# Substitutions in a Minibinder Against a Mycobacteroides HEPN Protein

The starting design was a 67-residue minibinder that laid two helices against a HEPN domain-containing protein from Mycobacteroides.

Target: MLDKGYLGRVTGGAADGRYRVAEARQRIDSAEKLLKTDPVGAFEMAYGGVRQAVTALLLQQGLRPKSEGGHIAIVEAARAQFGDRFDFFNAMRRTRNRLEYPDAAGDLTVEGSDAAAAIAYAKQTVTAVDKLIPNLGMWQ

Starting binder: SEEEQEEIEEELDILLRIIMVLIIEIGELIDKIENGEDTEEDREELKENIKILQIVLQEYADVLAKQ

Backbone model:
Amino acid sequence: MLDKGYLGRVTGGAADGRYRVAEARQRIDSAEKLLKTDPVGAFEMAYGGVRQAVTALLLQQGLRPKSEGGHIAIVEAARAQFGDRFDFFNAMRRTRNRLEYPDAAGDLTVEGSDAAAAIAYAKQTVTAVDKLIPNLGMWQ
Amino acid sequence: SEEEQEEIEEELDILLRIIMVLIIEIGELIDKIENGEDTEEDREELKENIKILQIVLQEYADVLAKQ
Repeated sequence: MLDKGYLGRVTGGAADGRYRVAEARQRIDSAEKLLKTDPVGAFEMAYGGVRQAVTALLLQQGLRPKSEGGHIAIVEAARAQFGDRFDFFNAMRRTRNRLEYPDAAGDLTVEGSDAAAAIAYAKQTVTAVDKLIPNLGMWQ
Repeated sequence: SEEEQEEIEEELDILLRIIMVLIIEIGELIDKIENGEDTEEDREELKENIKILQIVLQEYADVLAKQ
């Protein structure tokens, strides 16, 4: 389409999404290297990688704010449907909050098993986004 | 305001978690299809999860714009 006389945003589609997924994967690889020596940093990098992968998916889909609310019931239904997996993500969120607003020295630590779990989930997320991007046209 | 920003960040975290679960489950279903191990129920679940994902992604984008 855009290559027929206007090329400004053609690369904003699939190419931009894959670029950002590759960057998210790099961040997760770095988190893995930090795991033994800096579990706090590894956890934060893994979490950042997940957000970056989701942002890549938003850009790939061309999603823009619509100023519409009202999807909360569907979001809550999805929460109920996938609740078993939400328990880990609740722990991730609590860990991030402790690191950002520490009240004691124990609040500044992340156990290696928690950081390793965050990395594993981040890898799964990035891999799934990679699989999803080439299939996005099946549902648009 | 500071309270509004905290509510926005909390909502983004909730939405991110839902998105991560959906993306992973969709990927597993795509794997089953590519391996020829899928059932009709798996294909229907894939379609439904993609619909839900699109809705949650739109909400995530809408909440991001409030920051």

On the binder's first helix, Leu16, Met20 and Ile23 covered a hydrophobic surface including target Val50, Val54, Leu57 and Phe89, while acidic side chains paired with target Arg85, Arg96 and Lys131. The second helix ran past target Trp139, Leu58 and the loop from Leu63 to Lys66.

All structures and binding changes described here were computed, not observed experimentally. Each step was compared with the parent sequence, the best design up to that point.

## Y60T

Bearing the Y60T substitution, the binder was predicted to bind far less strongly. Tyr60, on its second helix, had packed against target Val54 and Leu58. With threonine, no reliable bound arrangement emerged. The short side chain probably could not cover this hydrophobic patch.

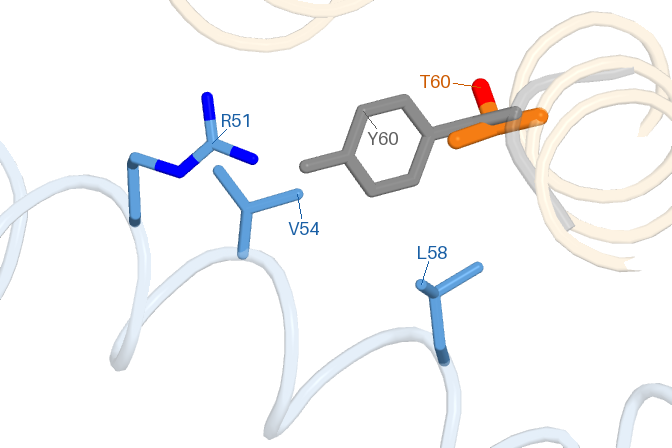
Y60T beside target Arg51, Val54 and Leu58, with the old side chain gray, the new one orange and target residues blue. Dashes in these pictures mark polar contacts in a single prediction; the description keeps to bonds found in a majority of the models.

## D62N

The D62N substitution enhanced predicted affinity and entered the parent sequence. Binder Asp62 had touched target Pro65 and hydrogen-bonded to the Lys66 backbone. Asparagine preserved both interactions and also packed against Lys66. A neutral amide may suit this loop because it costs less to withdraw from water than a carboxylate.

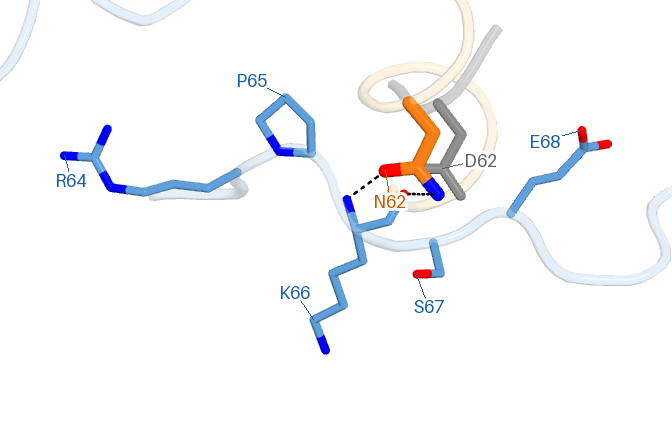
D62N beside the target segment from Arg64 to Glu68.

## I18L/Q58E/E59L

With I18L/Q58E/E59L, predicted binding weakened sharply, and the model could not place the binder with confidence. Previously, binder Ile18 had packed against target Val75, Ala78 and Phe86, Gln58 had hydrogen-bonded to the target Arg64 backbone, and Glu59 had touched target His71. Unlike glutamine, glutamate cannot donate a hydrogen bond, but no single substitution could be blamed.

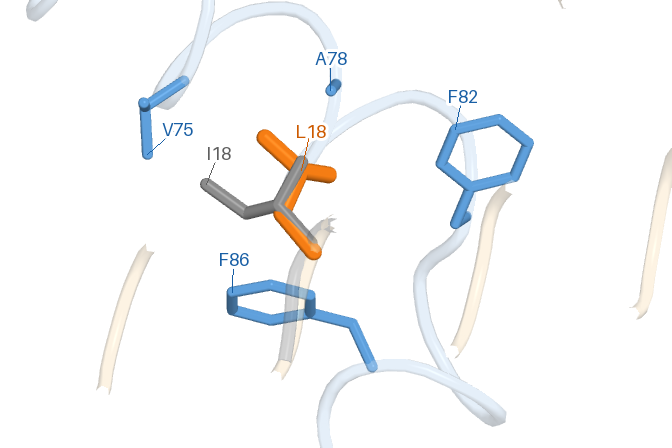
I18L beside target Val75, Ala78, Phe82 and Phe86.

## A61F

Once A61F was present, the binder's predicted hold loosened. Ala61 had only grazed target Leu58, Leu63 and Pro65. Phenylalanine packed against these and Arg64, but binder Asn62 lost target Pro65 and binder Ile18 lost target Phe86. The ring may have wedged the binder out of position.

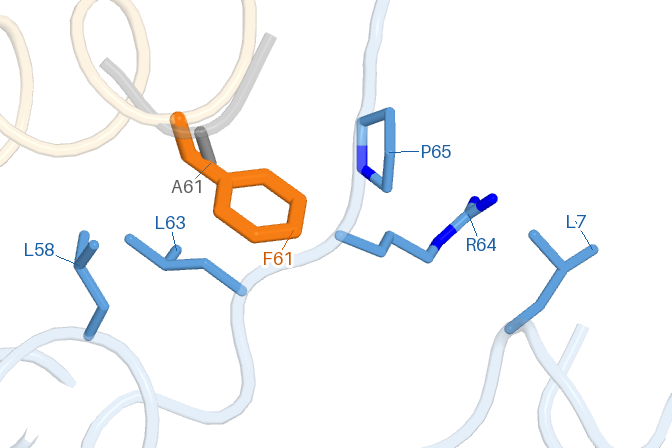
A61F beside target Leu7, Leu58, Leu63, Arg64 and Pro65.

## I24Q

Carrying I24Q, the binder bound less strongly in the model. Ile24, on the first helix, had packed against target Gln124 and Thr125; glutamine retained only Gln124. New contacts elsewhere did not compensate, suggesting that this site preferred a substantial nonpolar side chain.

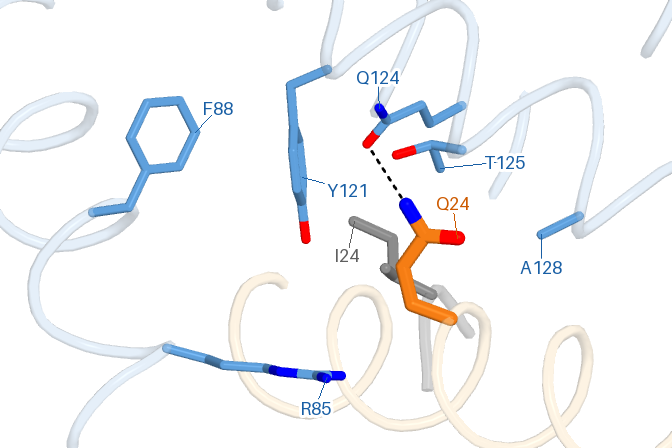
I24Q beside target residues including Tyr121, Gln124 and Thr125.

## I14E/E25D/E48K

The I14E/E25D/E48K substitutions enhanced predicted affinity and were all carried forward. Binder Ile14 had scarcely reached target Val75, whereas glutamate formed a salt bridge with target Arg79. Binder Asp25 kept its predecessor's salt bridge to target Arg85 but lost contact with Phe82. Binder position 48, previously free, now brushed target Gln81. The new charge pair was a plausible contributor, although it was not tested alone.

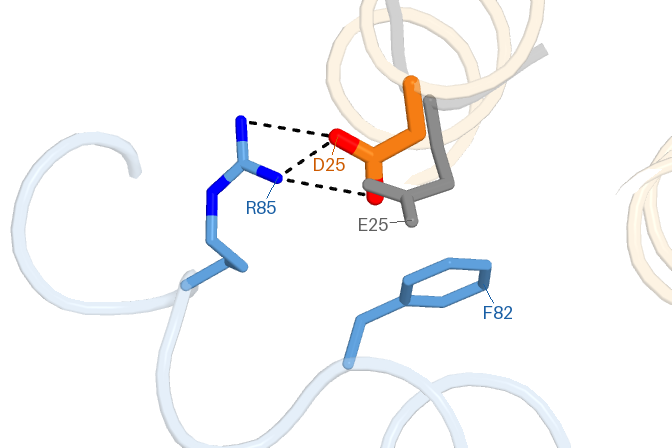
E25D beside target Phe82 and Arg85.

## E11S/I24Q/Q58W

With E11S/I24Q/Q58W, computed binding weakened greatly. Binder position 11 made no stable contact before or after, and Gln24 gave up packing against target Tyr121. Binder Trp58 lay against target Pro65 and His71, sacrificing glutamine's hydrogen bond to the Arg64 backbone. I24Q had already been unfavorable alone, and losing that bond may have compounded the damage.

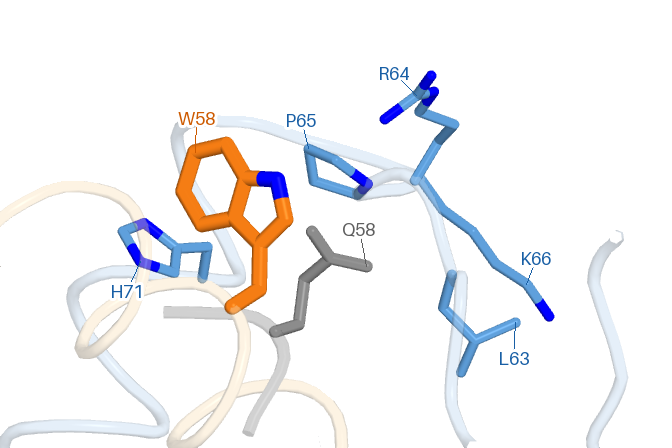
Q58W beside target Leu63 to Lys66 and His71.

## L22M/I24V/V56A

When L22M/I24V/V56A was introduced, the binder's predicted grip slackened. Binder Met22 touched target Phe82 as leucine had, and binder Ala56 skimmed target Ile74, where valine had made no steady contact. Binder Val24 kept target Gln124 but lost Tyr121. This was consistent with a preference for isoleucine there, without isolating it.

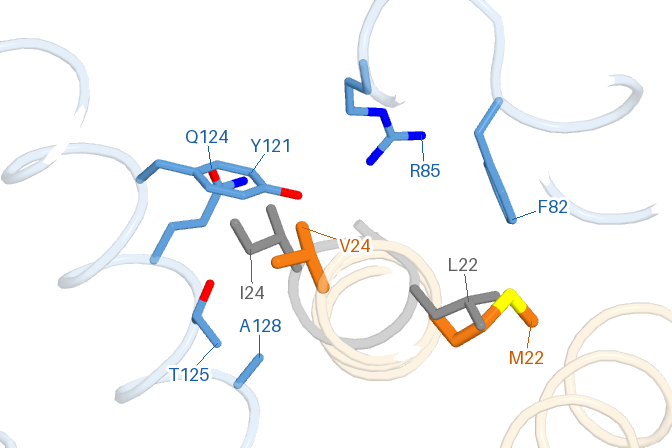
I24V and L22M beside target residues including Phe82, Tyr121 and Gln124.

## Q54R

Bearing Q54R, the binder was predicted to bind with essentially unchanged strength. Position 54, on its second helix, traded packing against target Trp139 for a hydrogen bond to target Gln61. The exchange appeared roughly even, and the parent sequence was retained.

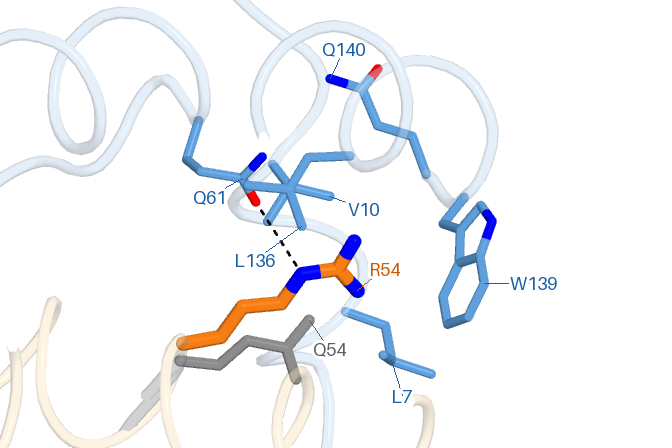
Q54R beside target residues including Gln61, Trp139 and Gln140.

## E11Q/Y60N

The E11Q/Y60N substitutions greatly reduced predicted affinity. Binder position 11, formerly free, came to rest on target His71, while binder Asn60 kept target Leu58 but lost Val54. Given the result with Y60T, replacing the aromatic ring with another small polar group was the likelier cause.

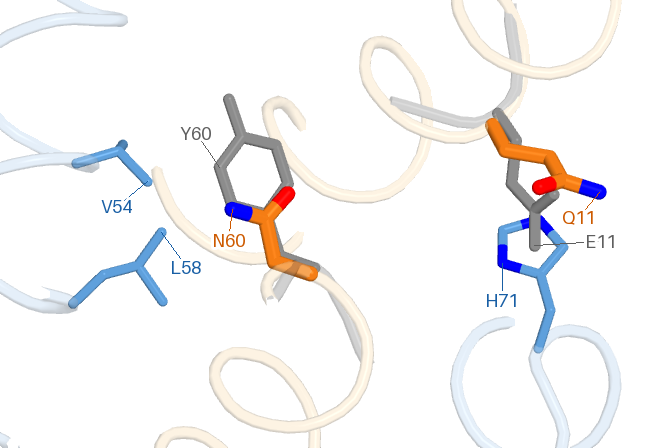
Y60N and E11Q beside target Val54, Leu58 and His71.

## I50M

With I50M, modelled binding held steady, and the substitution was not kept. Binder Ile50 had packed against target Trp139; methionine did likewise and also reached Leu132. Either hydrophobic side chain seemed adequate, perhaps because methionine's extra reach was offset by the cost of ordering a flexible chain.

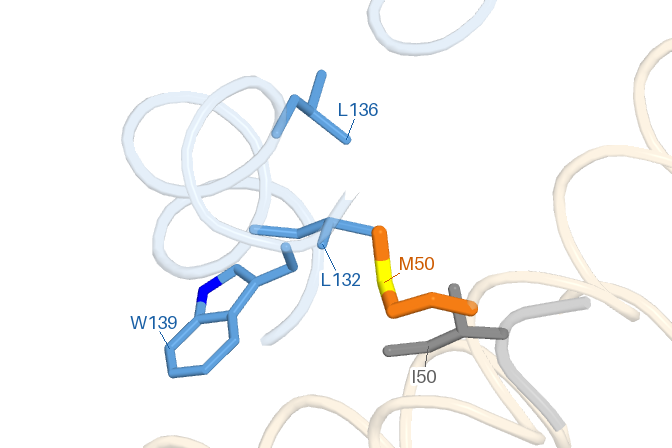
I50M beside target Leu132, Leu136 and Trp139.

## E9V/E59K

With E9V/E59K in place, the binder's expected hold was about the same, so the parent sequence stood. Binder Glu9 had formed a salt bridge with target Arg51, and binder Glu59 had touched target His71. Neither replacement made a lasting contact, suggesting that these interactions contributed little.

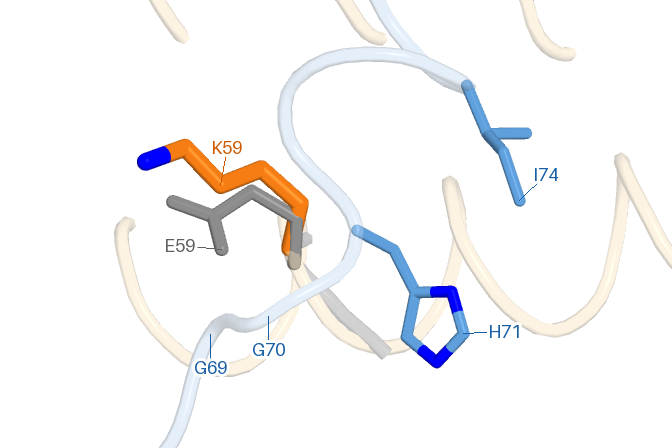
E59K beside target Gly69, Gly70, His71 and Ile74.

## L16E/L22I/I23V

Carrying L16E/L22I/I23V, the binder was predicted to bind less strongly. Binder position 16 exchanged packing against target Tyr47, Val50 and Val54 for a salt bridge with Arg51. Binder Ile22 still touched target Phe82, while binder Val23 kept target Ala128 and Val129 but lost Leu57. Placing a charge on a hydrophobic surface was a plausible cost, though the substitutions acted together.

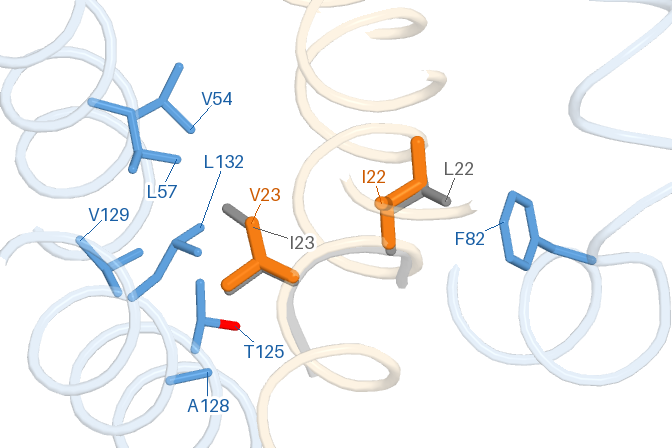
I23V and L22I beside target residues including Leu57, Phe82, Ala128 and Val129.

## V21A

The V21A substitution raised computed affinity and joined the parent sequence. Alanine packed against target Phe82 and Arg85, as valine had. Meanwhile, binder Ile18 gained contact with target Phe82, and binder Arg17 hydrogen-bonded to target Asn90. The smaller side chain may have let the first helix settle closer; alanine also favors helical structure more than valine does.

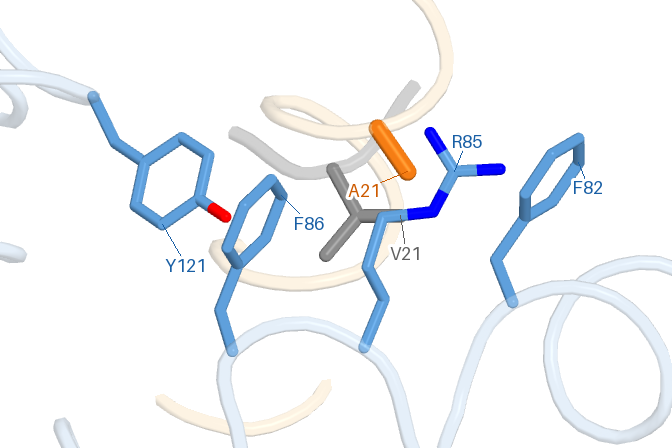
V21A beside target Phe82, Arg85, Phe86 and Tyr121.

## R17Q/Q54R

With R17Q/Q54R, predicted binding improved, and both substitutions were kept. Binder Gln17 gave up arginine's polar interactions with target Gly83, Asp87 and Asn90, and packed against Phe89 as well as Phe86. Binder Arg54 preserved a hydrogen bond to target Gln61 and added contact with Gln140. The backbone of binder Ala21 also gained a hydrogen bond to target Arg85.

Q54R had been neutral in an earlier parent sequence, which hinted at a role for R17Q, perhaps through removing positive charge near target Arg93. That substitution was not tested alone, however.

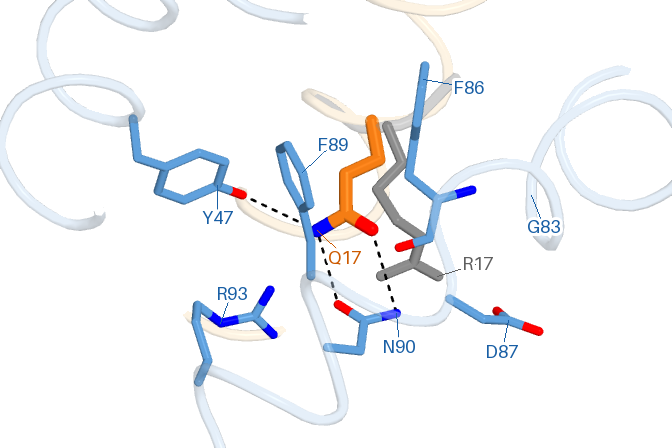
R17Q beside target residues including Phe86, Asp87, Phe89, Asn90 and Arg93.

## I23V

When I23V alone was present, the binder's predicted hold scarcely changed, and the parent sequence was retained. Valine lost target Leu57 but still packed against Thr125, Ala128 and Val129, which apparently sufficed. This tolerance suggested that the earlier loss with L16E/L22I/I23V arose from its other substitutions.

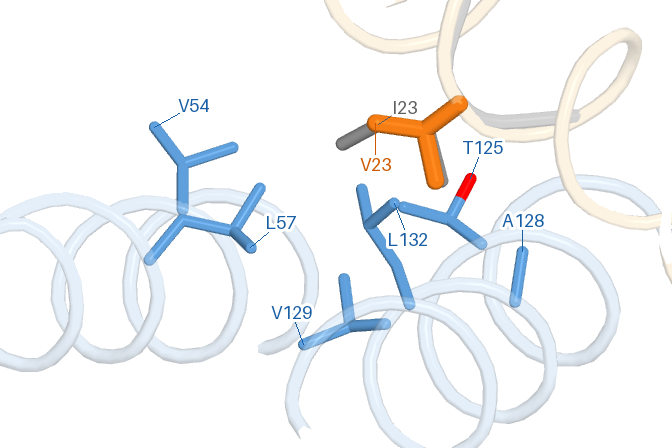
I23V beside target residues including Leu57, Thr125, Ala128 and Val129.

## I52L

Bearing I52L, the binder bound about as strongly in the model. On the second helix, leucine packed against target Ala78, which isoleucine had only brushed. Elsewhere, the salt bridge to target Arg93 passed from binder Asp13 to Glu10. These rearrangements brought no net benefit and were not carried forward.

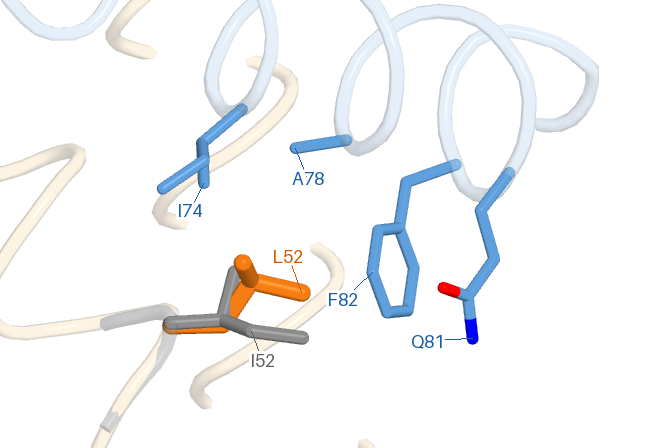
I52L beside target Ile74, Ala78, Gln81 and Phe82.

## E6Q/E9Q/I52L

The E6Q/E9Q/I52L substitutions reduced predicted affinity. Neither binder glutamate had made a steady contact; Gln6 now packed against target Tyr101, and Gln9 grazed Arg51 and Tyr101. Binder position 52 shifted its slight contact from target Ala78 to Gln81, and binder Asp13, Gln17 and Ile18 all lost interactions. Since I52L alone was neutral, removing negative charge near an arginine-rich target surface may have been responsible.

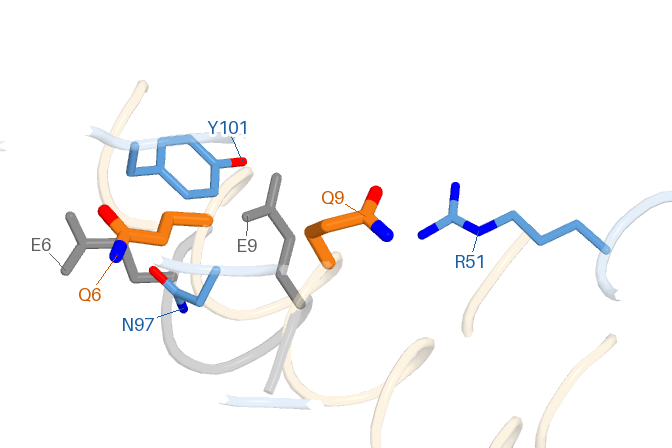
E9Q and E6Q beside target Arg51, Asn97 and Tyr101.

## The Resulting Design and the Target's Preferences

The best design combined D62N, I14E/E25D/E48K, V21A and R17Q/Q54R. It was predicted to bind far more strongly than the starting design, with a confidently modelled interface.

Final binder: SEEEQEEIEEELDELLQIIMALIIDIGELIDKIENGEDTEEDREELKKNIKILRIVLQEYANVLAKQ

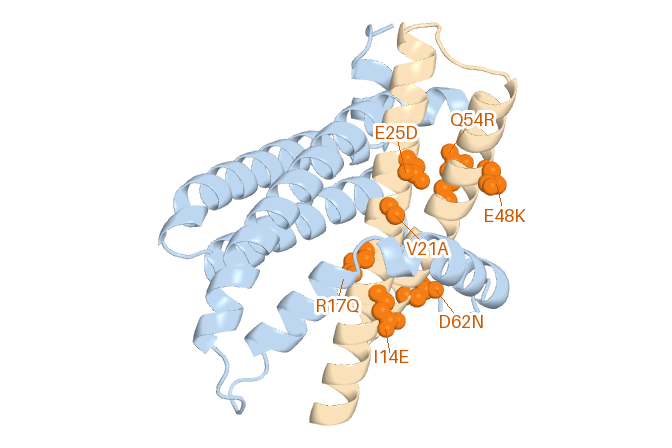
The whole final complex, with the target pale blue, the binder pale orange and side chains differing from the start shown as orange spheres.

The predictions favored a hydrophobic core in which binder Leu16, Ile18 and Met20 covered target Val50, Val54, Phe82, Phe86 and Phe89. They favored tyrosine at binder position 60, against target Val54 and Leu58, and isoleucine at 24, beside target Gln124. Binder positions 23 and 50 tolerated similar nonpolar replacements, whereas 21 and 61 did best with alanine.

Around this core, the favored design paired binder Asp13, Asp25 and Asp31 with target Arg93, Arg85 and Lys131. It placed neutral Gln17 against the target's phenylalanines and used binder Gln58 and Asn62 to hydrogen-bond to the backbone of the target's Arg64–Lys66 loop.

The predictions argued against small polar residues at binder position 60, glutamine at 24 and a bulky ring at 61. Less certainly, because these changes came in combinations, they discouraged charging position 16, replacing Gln58 and neutralizing Glu6 and Glu9 together.